# Side-chain replacements in a minibinder against a beta/gamma crystallin domain protein

The target is a Streptomyces killer toxin-like beta/gamma crystallin domain-containing protein from Streptosporangiaceae.

Target sequence: MRKIHKLAVVSGAISALLLGAAPPAMAASSSCSIPLFWTTCTTGTVAANSGSHDLMVIATNCPGPLGGTTLGIKLQDVGTGQYFWHSTVPYGYARYVRVSGLYGSYKLRLDGEPTRYGQLTTNVGGWTPGLRAC

Starting binder: LDAEELELVRVFYRLLREFRRENGEGDDDETRERFYSYALARLSDKQIRAFIRVVRKYAELGLNANGEIPPALLAAMRKHADRLRRLAQ

A model of the two together, with the target as the first chain:
Amino acid sequence: MRKIHKLAVVSGAISALLLGAAPPAMAASSSCSIPLFWTTCTTGTVAANSGSHDLMVIATNCPGPLGGTTLGIKLQDVGTGQYFWHSTVPYGYARYVRVSGLYGSYKLRLDGEPTRYGQLTTNVGGWTPGLRAC
Amino acid sequence: LDAEELELVRVFYRLLREFRRENGEGDDDETRERFYSYALARLSDKQIRAFIRVVRKYAELGLNANGEIPPALLAAMRKHADRLRRLAQ
């Protein structure tokens, strides 16, 4: 019984290591768009990358049916409820930001005009950070 | 949007500021529906006609946002359906 138990523990550890080496193609992401006649949207919860402790923030303030104001964006730490990171996106642009030092789960909130889009994703390597014209 | 439609949009955001002053800064679907119903109840017939045009244009332009009218807005519009049908000409 002890030898079988020890072998099962070792086999379980090997199986866990193999599962942990699964392809990294499974990125988590969440997005939102500001609805008509409203001013905000908030993404669902995304856990930061466990190894690199980062997320990519994507936010677009491209021309829409209304005039152009600056888009506000901020991250909320779900565990504390605190908004700890703030940025903006000028009218006519999209902003891509890798945010590091993240050890929990987060939501992205947009404050702006209808149709503006935000995404929070673990796929940091899929995007080049920067500010780009729409 | 034409000038009348832009003025309707400004009226909505004025009403949103008033609504938030009275009801707080809630951001859930129930709060959004309550705001839309609050706003629709306070529009003149002329403003309702402009609202209908804006919603139609929003649905037509929605290629960048799935093209769907928000569910909270639809729910509020159902509560005002008789007036909206009458003024939709």

Every structure and every effect on binding described here comes from a prediction model and its scoring of the interface, not from measurement.

## 1. Arg32→Pro/Leu63→Asn

The binder's Arg32, in helix 2, rests against the target's Trp38, while loop residue Leu63 has no lasting contact. This variant is inferior by the score, so the starting design remains the incumbent. Pro32 still meets Trp38 and Asn63 makes no steady contact, but the binder's Asp27 loses its hydrogen bond to that tryptophan. Proline may disturb the helix and the neighboring loop.

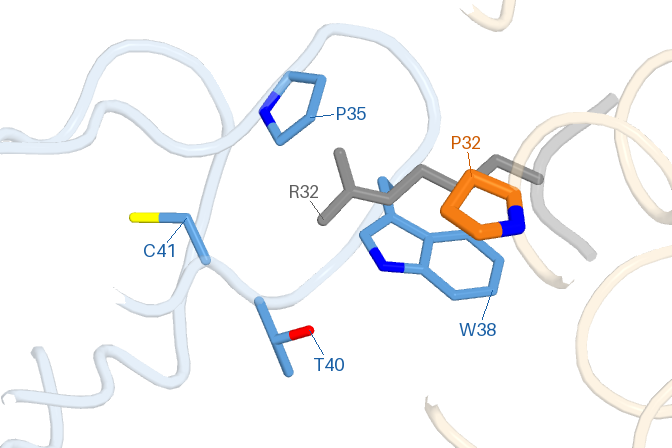
Arg32→Pro near the target's Pro35, Trp38, Thr40 and Cys41, with the old side chain gray, the new one orange and target residues blue. Throughout, dashed lines are the polar contacts of just the one model drawn; the discussion ignores those that don't recur across predictions.

## 2. Phe12→Trp/Tyr58→Val

Phe12 in helix 1 lies against the target's Phe37, and Tyr58 in helix 3 against its Leu36 and Thr115. The modelled interface improves, and the variant becomes the incumbent. Trp12 keeps the packing and adds a hydrogen bond to the backbone of Phe37, which phenylalanine's side chain cannot make. Val58 retains only Leu36, which the binder's Pro70 now also reaches. Either replacement could account for the gain.

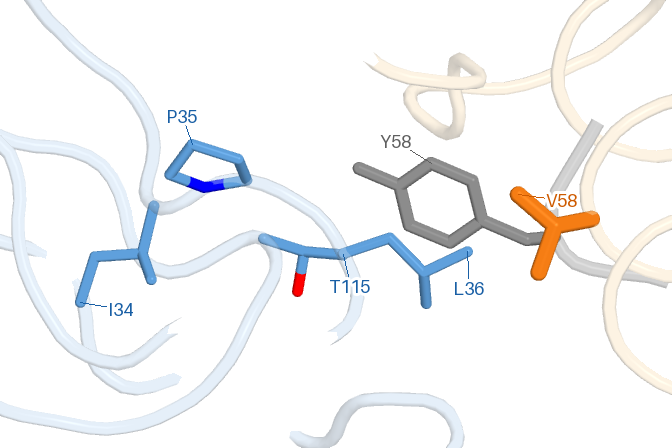
Tyr58→Val beside the target's Ile34, Pro35, Leu36 and Thr115.

## 3. Phe19→Trp/Glu25→Asp

Neither Phe19 in helix 1 nor Glu25 in the following loop touches the target consistently. The predicted effect is positive, and both replacements carry forward. Trp19 stays out of the interface, but the backbone of Asp25 hydrogen-bonds to the target's Arg109. The binder's Asp27 trades its hydrogen bond to the target's Trp38 for packing there, meets Cys41 and bonds to the backbone of Thr42. The loop probably sits better against the target's strands.

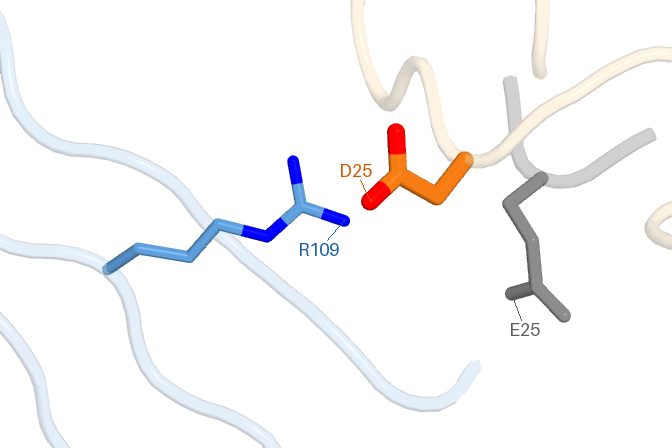
Glu25→Asp with the target's Arg109.

## 4. Asp25→Gln/Phe35→Leu/Leu73→Glu

Asp25 makes that backbone bond to the target's Arg109, Phe35 in helix 2 supports the target's Trp38, and Leu73 in helix 4 grazes its Leu36 and Phe37. The calculation strongly disfavors this variant, and the incumbent stands. No reliable binding position emerges, so new contacts cannot be read. Removing an aromatic partner of Trp38 and placing a charge beside hydrophobic residues are both plausible causes.

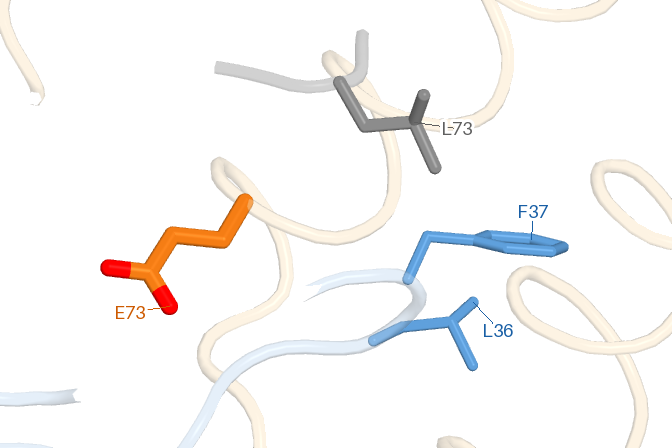
Leu73→Glu near the target's Leu36 and Phe37, with the variant superimposed on the earlier design's pose.

## 5. Tyr13→Lys/Asn64→Phe

Tyr13 in helix 1 covers the target's Phe37, Trp38 and Thr39 and hydrogen-bonds to the backbone there. Loop residue Asn64 has no regular partner. The modelled interface deteriorates sharply, and the pair is dropped. Lys13 forms a salt bridge with the target's Glu113 in place of the tyrosine's contacts, and Phe64 reaches the target's Leu36. A charge may be unwelcome beside this aromatic patch, although Phe64 could also be responsible.

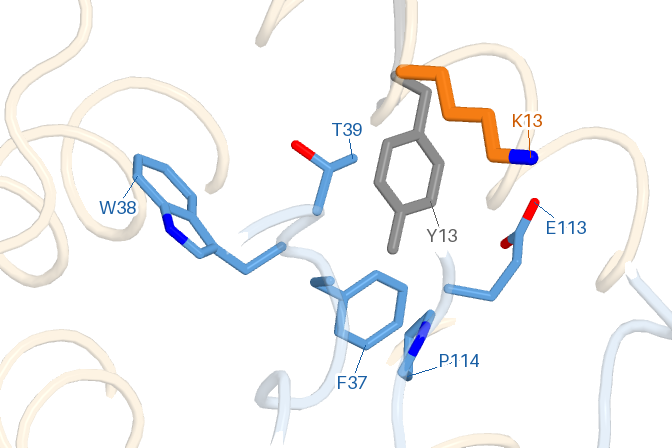
Tyr13→Lys among the target's Phe37, Trp38, Thr39, Glu113 and Pro114.

## 6. Val9→Phe/Trp12→Phe/Val58→Phe

Val9 in helix 1 has no steady contact in the incumbent. Trp12 packs against and hydrogen-bonds to the target's Phe37, and Val58 touches its Leu36. This variant is superior by the score and takes over as incumbent. Phe9 spans the target's Leu36, Phe37 and Leu66, while Phe58 adds the target's Pro65. The restored Phe12 keeps only the packing on Phe37. Broader hydrophobic coverage seems to outweigh the lost hydrogen bond.

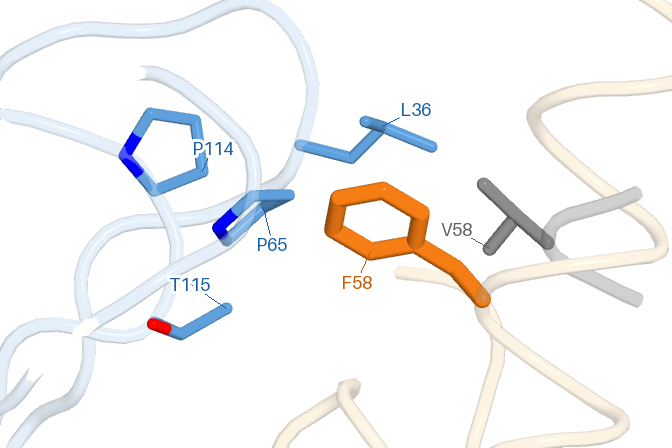
Val58→Phe with the target's Leu36, Pro65, Pro114 and Thr115.

## 7. Leu1→Met/Phe35→Ile/Phe58→Lys

The binder's N-terminal Leu1 touches the target's Pro65, Phe35 meets the target's Trp38, and Phe58 bridges its Leu36 and Pro65. These replacements are expected to hurt badly and are not kept. Ile35 still reaches Trp38, but Met1 only brushes Pro65 and Lys58 only brushes Leu36. The binder's Asp27 also lets go of the target's Cys41 and Thr42. Lysine is probably a poor cover for such a nonpolar surface.

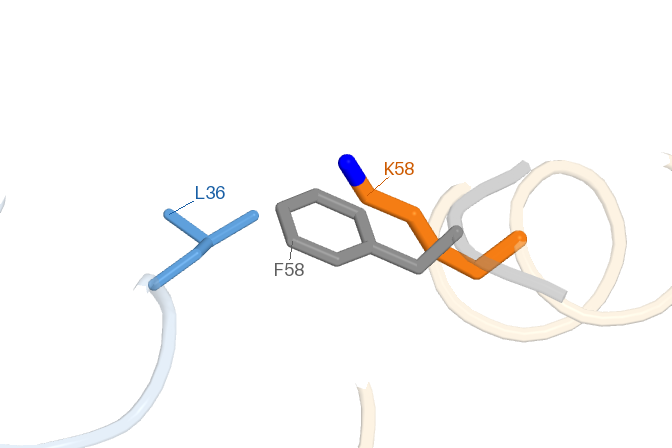
Phe58→Lys near the target's Leu36, with the old binder superimposed on the new pose.

## 8. Leu16→Asn/Tyr36→Trp/Phe58→Leu

Leu16 in helix 1 leans on the target's Trp38. Tyr36 in helix 2 touches the target's Phe37 and hydrogen-bonds to the backbone of its Leu36, while Phe58 covers Leu36 and Pro65. The predicted effect is strongly negative, leaving the incumbent in place. Asn16 leaves Trp38 to bond with the target's Thr39, Trp36 bonds to the backbone of Phe37 instead and reaches Trp38, and Leu58 loses Pro65. The new polar contacts apparently cannot repay the disrupted packing.

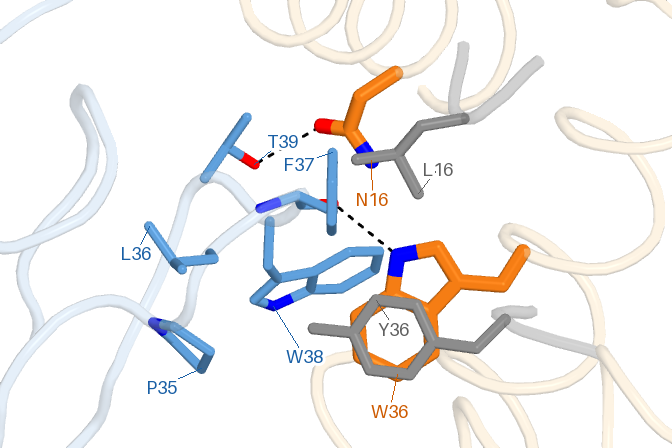
Tyr36→Trp and Leu16→Asn around the target's Pro35, Leu36, Phe37, Trp38 and Thr39.

## 9. Arg20→Glu/Asp27→Leu/Leu73→Glu

Arg20 in helix 1 hydrogen-bonds to the target's Thr39 and lies near its similarly charged Arg109. Asp27 hydrogen-bonds to the target's Trp38, Thr40 and Thr42, and Leu73 rests on its Leu36. By the score the variant is far inferior, so it is set aside. The binder shifts position, Glu20 finds no stable partner, Glu73 leaves Leu36, and Leu27 merely lies against Arg109. Leucine's side chain cannot hydrogen-bond, which likely explains part of the loss.

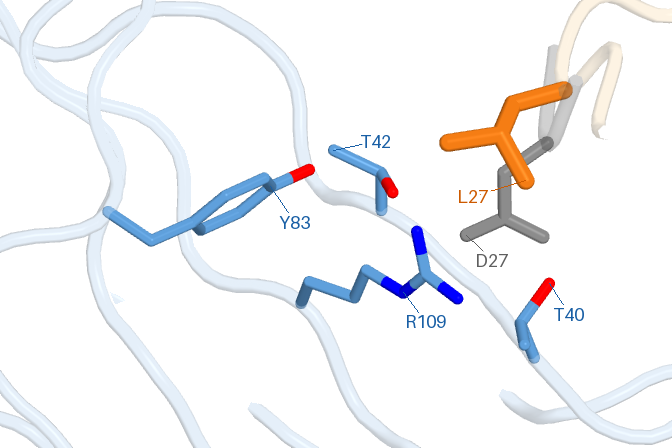
Asp27→Leu near the target's Thr40, Thr42, Tyr83 and Arg109, with the old binder overlaid on the new pose.

## 10. Leu16→Tyr/Pro70→Gly

Leu16 contacts the target's Trp38, and loop residue Pro70 sits against the target's Pro35. The calculation disfavors this pair, and the incumbent is retained. Tyr16 still meets Trp38, but Gly70 loses its hold on Pro35. The binder's Arg20 and Asp27 give up hydrogen bonds to the target's Thr39 and Trp38, respectively. Tyrosine may crowd the site, or glycine may loosen its loop.

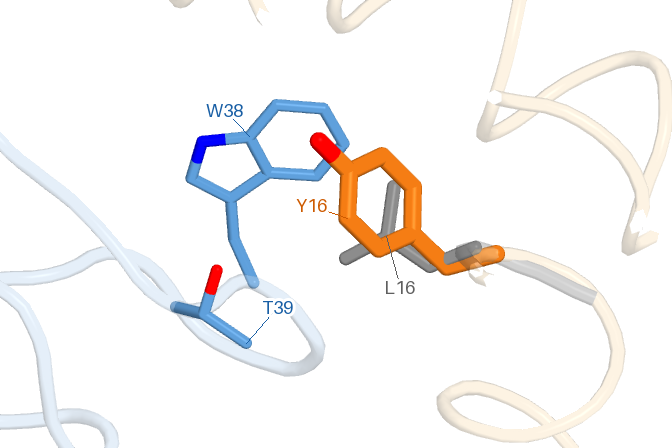
Leu16→Tyr beside the target's Trp38 and Thr39.

## 11. Phe12→Leu/Asp27→Thr/Val54→Trp

Phe12 and Val54, the latter in helix 3, both touch the target's Phe37, and Val54 also meets its Leu36. Asp27 holds the target's Trp38, Thr40 and Thr42 through hydrogen bonds. The modelled interface deteriorates severely, and nothing carries forward. The model cannot place this binder with confidence. Threonine lacks aspartate's charge and reach, and tryptophan may be too large for a valine's space, but these explanations cannot be separated.

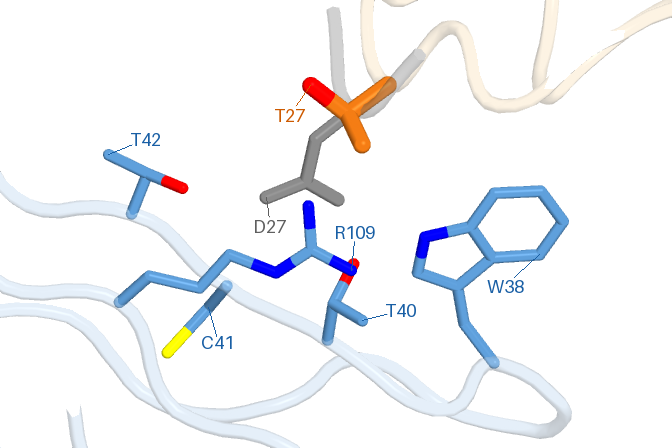
Asp27→Thr with the target's Trp38, Thr40, Cys41, Thr42 and Arg109.

## 12. Leu16→Arg/Phe58→Met

Here the starting contacts are Leu16 on the target's Trp38 and Phe58 on its Leu36 and Pro65. The predicted effect is negative, so the incumbent stays. Arg16 keeps Trp38 and bonds to the target's Thr39, but brings positive charge close to its Arg109. Met58 loses Pro65, and the binder's Tyr13 loses Trp38. Charge repulsion and thinner packing may both contribute.

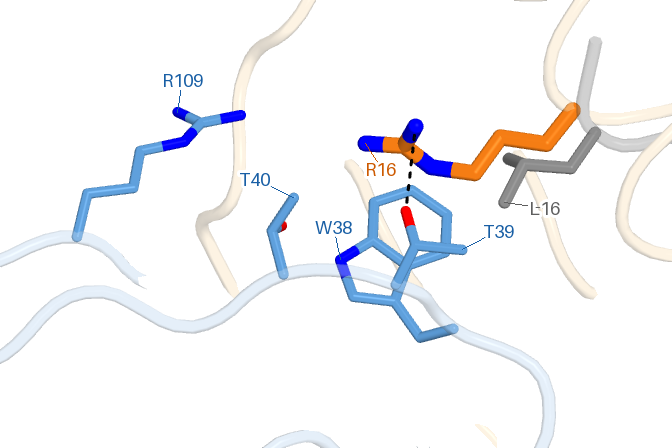
Leu16→Arg near the target's Trp38, Thr39, Thr40 and Arg109.

## 13. Leu16→Gln/Val54→Ile/Leu73→Phe

All of these residues make hydrophobic contacts: Leu16 with the target's Trp38, Val54 with its Leu36 and Phe37, and Leu73 with Leu36. The variant is heavily disfavored by the calculation and is discarded. Gln16 keeps Trp38 and adds a hydrogen bond to the target's Thr39, Ile54 keeps the valine's partners, and Phe73 hardly reaches Leu36. The binder's Tyr13 loses its packing on Phe37 and its bond to Trp38, suggesting that a snug fit has been disturbed.

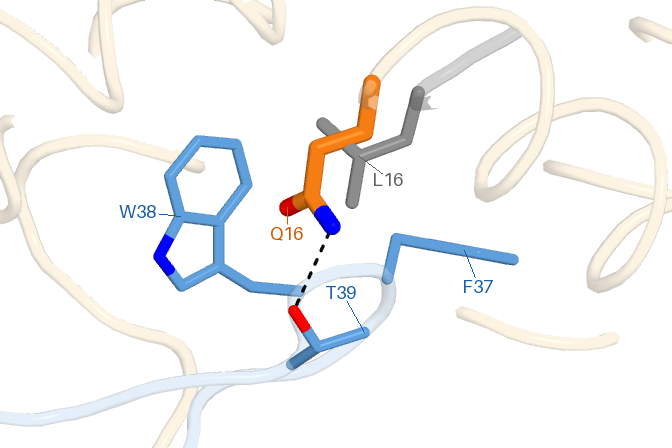
Leu16→Gln beside the target's Phe37, Trp38 and Thr39.

## 14. Gly26→Met/Asp27→Trp/Leu63→Ser

Among these loop residues, Gly26 skims the target's Trp38 and Leu63 its Thr115, while Asp27 bonds to its Trp38, Thr40 and Thr42. The combination is expected to hurt greatly, and the incumbent holds. Met26 has no lasting contact, Trp27 just grazes the target's Thr39, and Ser63 its Ser33. The binder's Asp25 also loses its bond to the target's Arg109. Bulky side chains probably keep the loop from settling against the strands.

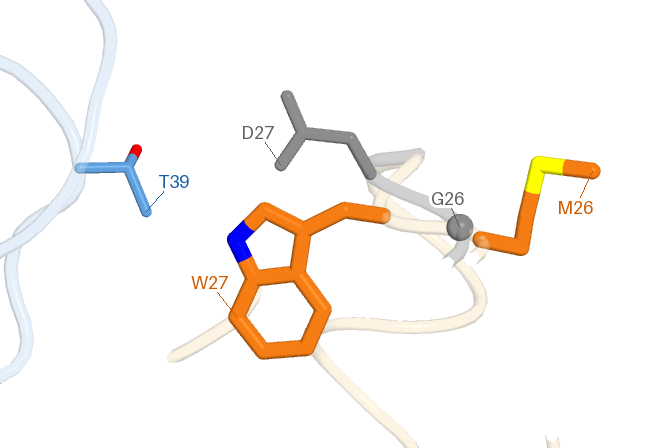
Asp27→Trp and Gly26→Met near the target's Thr39, with the old binder laid over the new pose.

## 15. Phe9→Tyr/Asp27→Tyr

Phe9 lies across the target's Leu36, Phe37 and Leu66, and Asp27 anchors its loop to the target's Trp38, Thr40 and Thr42. This variant is much inferior by the score and goes no further. Tyr9 bonds to the backbone of Phe37 and reaches the target's Pro114, but leaves Leu36. Tyr27 touches Thr40 and bonds to the target's Arg109, without reproducing the aspartate's hydrogen bonds. Their loss is the likelier cause, since every variant lacking Asp27 has fared poorly.

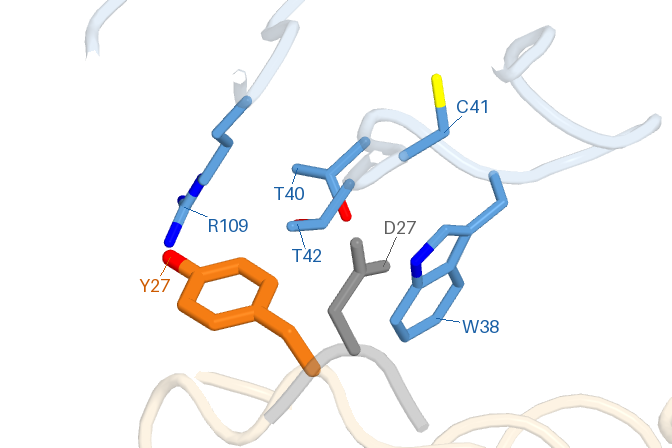
Asp27→Tyr among the target's Trp38, Thr40, Cys41, Thr42 and Arg109.

## 16. Phe12→Val/Tyr13→Ile

Phe12 touches the target's Phe37. Tyr13 contacts the target's Phe37, Trp38, Thr39 and Leu66 and bonds to the backbone of Trp38. The predicted effect is about neutral, so the incumbent is unchanged. Val12 still reaches Phe37, whereas Ile13 keeps only Thr39. New contacts from the binder's Leu6 to Leu66, and from Phe9 to the target's Pro114, may compensate. Tyr13 looks less essential than its contacts suggest.

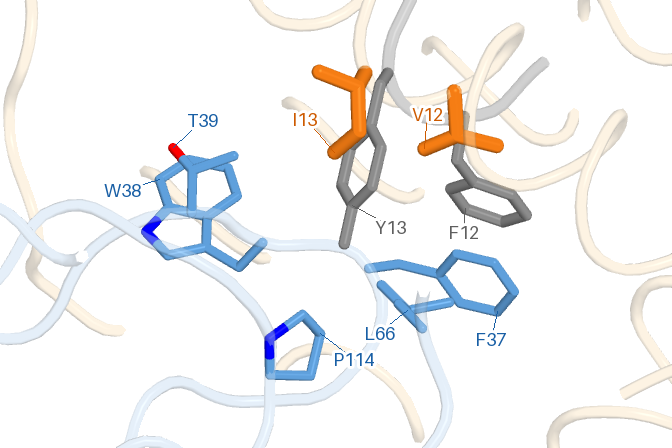
Tyr13→Ile and Phe12→Val with the target's Phe37, Trp38, Thr39, Leu66 and Pro114.

## 17. Phe12→Ile/Leu63→Ser

Phe12 rests on the target's Phe37, and Leu63 only brushes its Thr115. The score rates the variant roughly level with the incumbent, which is kept. Ile12 maintains the Phe37 contact, Ser63 has no steady partner, and the binder's Pro70 gains the target's Leu36. Position 12 seems able to do its job without an aromatic ring, and Leu63 appears to contribute little.

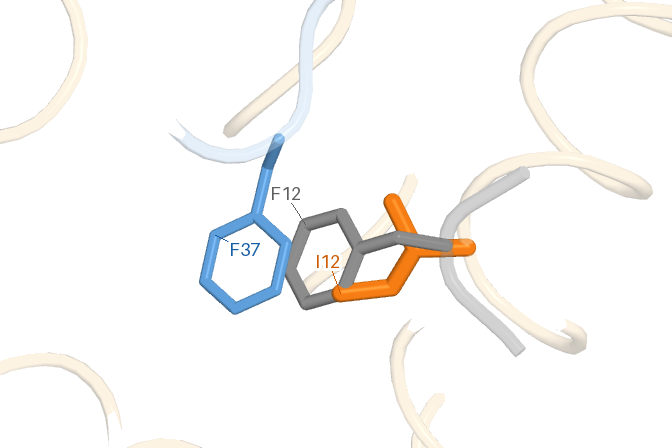
Phe12→Ile against the target's Phe37.

## 18. Leu6→Ala/Phe9→Asp/Phe35→Glu

Leu6 in helix 1 lightly touches the target's Pro65 and Leu66. Phe9 covers the target's Leu36, Phe37 and Leu66, and Phe35 backs its Trp38. The calculation disfavors the variant by a wide margin, and it is rejected. No trustworthy binding arrangement is found. Carboxylates are costly to bury against nonpolar side chains, so putting them in place of these phenylalanines probably undoes the hydrophobic center of the interface.

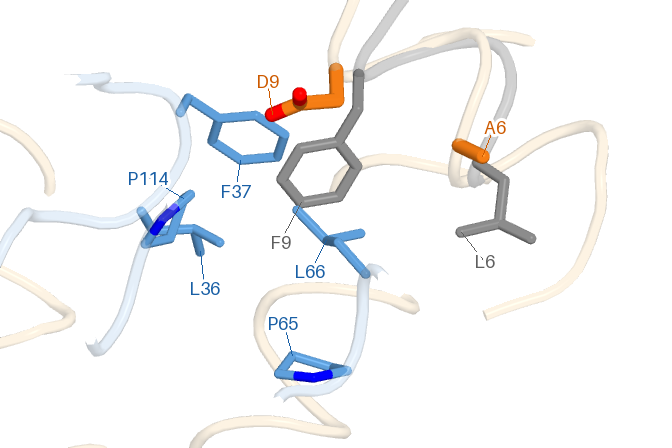
Phe9→Asp and Leu6→Ala near the target's Leu36, Phe37, Pro65, Leu66 and Pro114.

## 19. Tyr13→Trp/Arg20→Pro

Tyr13 lies along the target's Phe37, Trp38, Thr39 and Leu66, while Arg20 bonds to Thr39 near the target's Arg109. The modelled interface is about as good as before, and the incumbent remains. Trp13 touches only Thr39, and Pro20 has no stable contact. The binder's Asp27 loses its hydrogen bond to Trp38 but forms a salt bridge with Arg109. That bridge, along with relief from the nearby like charge, may offset the losses.

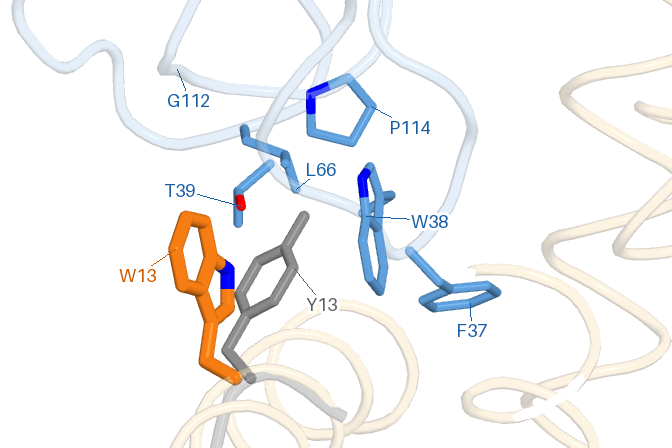
Tyr13→Trp among the target's Phe37, Trp38, Thr39, Leu66, Gly112 and Pro114.

## The resulting design

The best design overall is variant 6, which differs from the start by Val9→Phe/Phe19→Trp/Glu25→Asp/Tyr58→Phe. It is far superior to the starting binder by the score, and its interface is predicted with confidence.

Final binder: LDAEELELFRVFYRLLREWRRENGDGDDDETRERFYSYALARLSDKQIRAFIRVVRKFAELGLNANGEIPPALLAAMRKHADRLRRLAQ

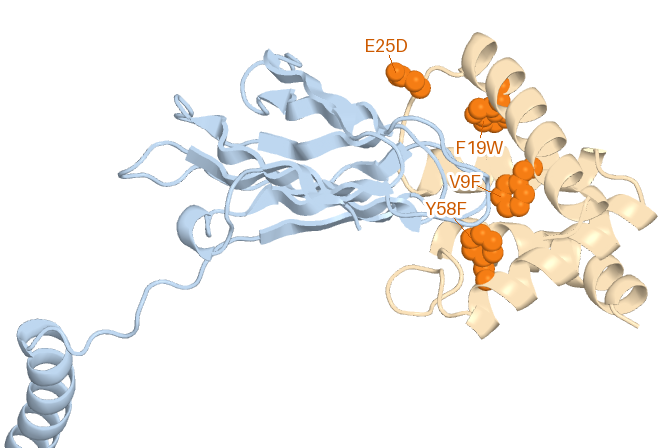
The whole final complex, with the target pale blue, the binder pale orange and side chains that differ from the start as orange spheres.

## What this target wants from a binder

The predictions favor a hydrophobic cradle around the target's Leu36, Phe37 and Trp38. The binder's Phe9 and Phe58 extend that cradle to the target's Leu66 and Pro65. Leu8, Phe12, Tyr36, Phe51 and Val54 surround Phe37, while Leu16, Arg32 and Phe35 hold Trp38, and Pro70 and Leu73 cover the target's Pro35 and Leu36. Every variant that replaces the binder's Leu16, Phe35 or Leu73 scores worse, though always with other replacements present.

Beside this patch, the calculation favors a small acidic anchor. The binder's Asp27 hydrogen-bonds to the target's Trp38, Thr40 and Thr42, and the backbone of Asp25 bonds to the target's Arg109. Leucine, threonine, tryptophan and tyrosine at position 27 each appear only in strongly disfavored variants.

There is more freedom at binder position 12, where nonpolar side chains from valine to tryptophan can serve. Isoleucine or tryptophan at 13, proline at 20 and serine at 63 are also tolerated in the combinations tried. The predictions argue against putting charges into the cradle, crowding the Asp27 loop, or giving up hydrophobic fit for an extra hydrogen bond to the target's Thr39.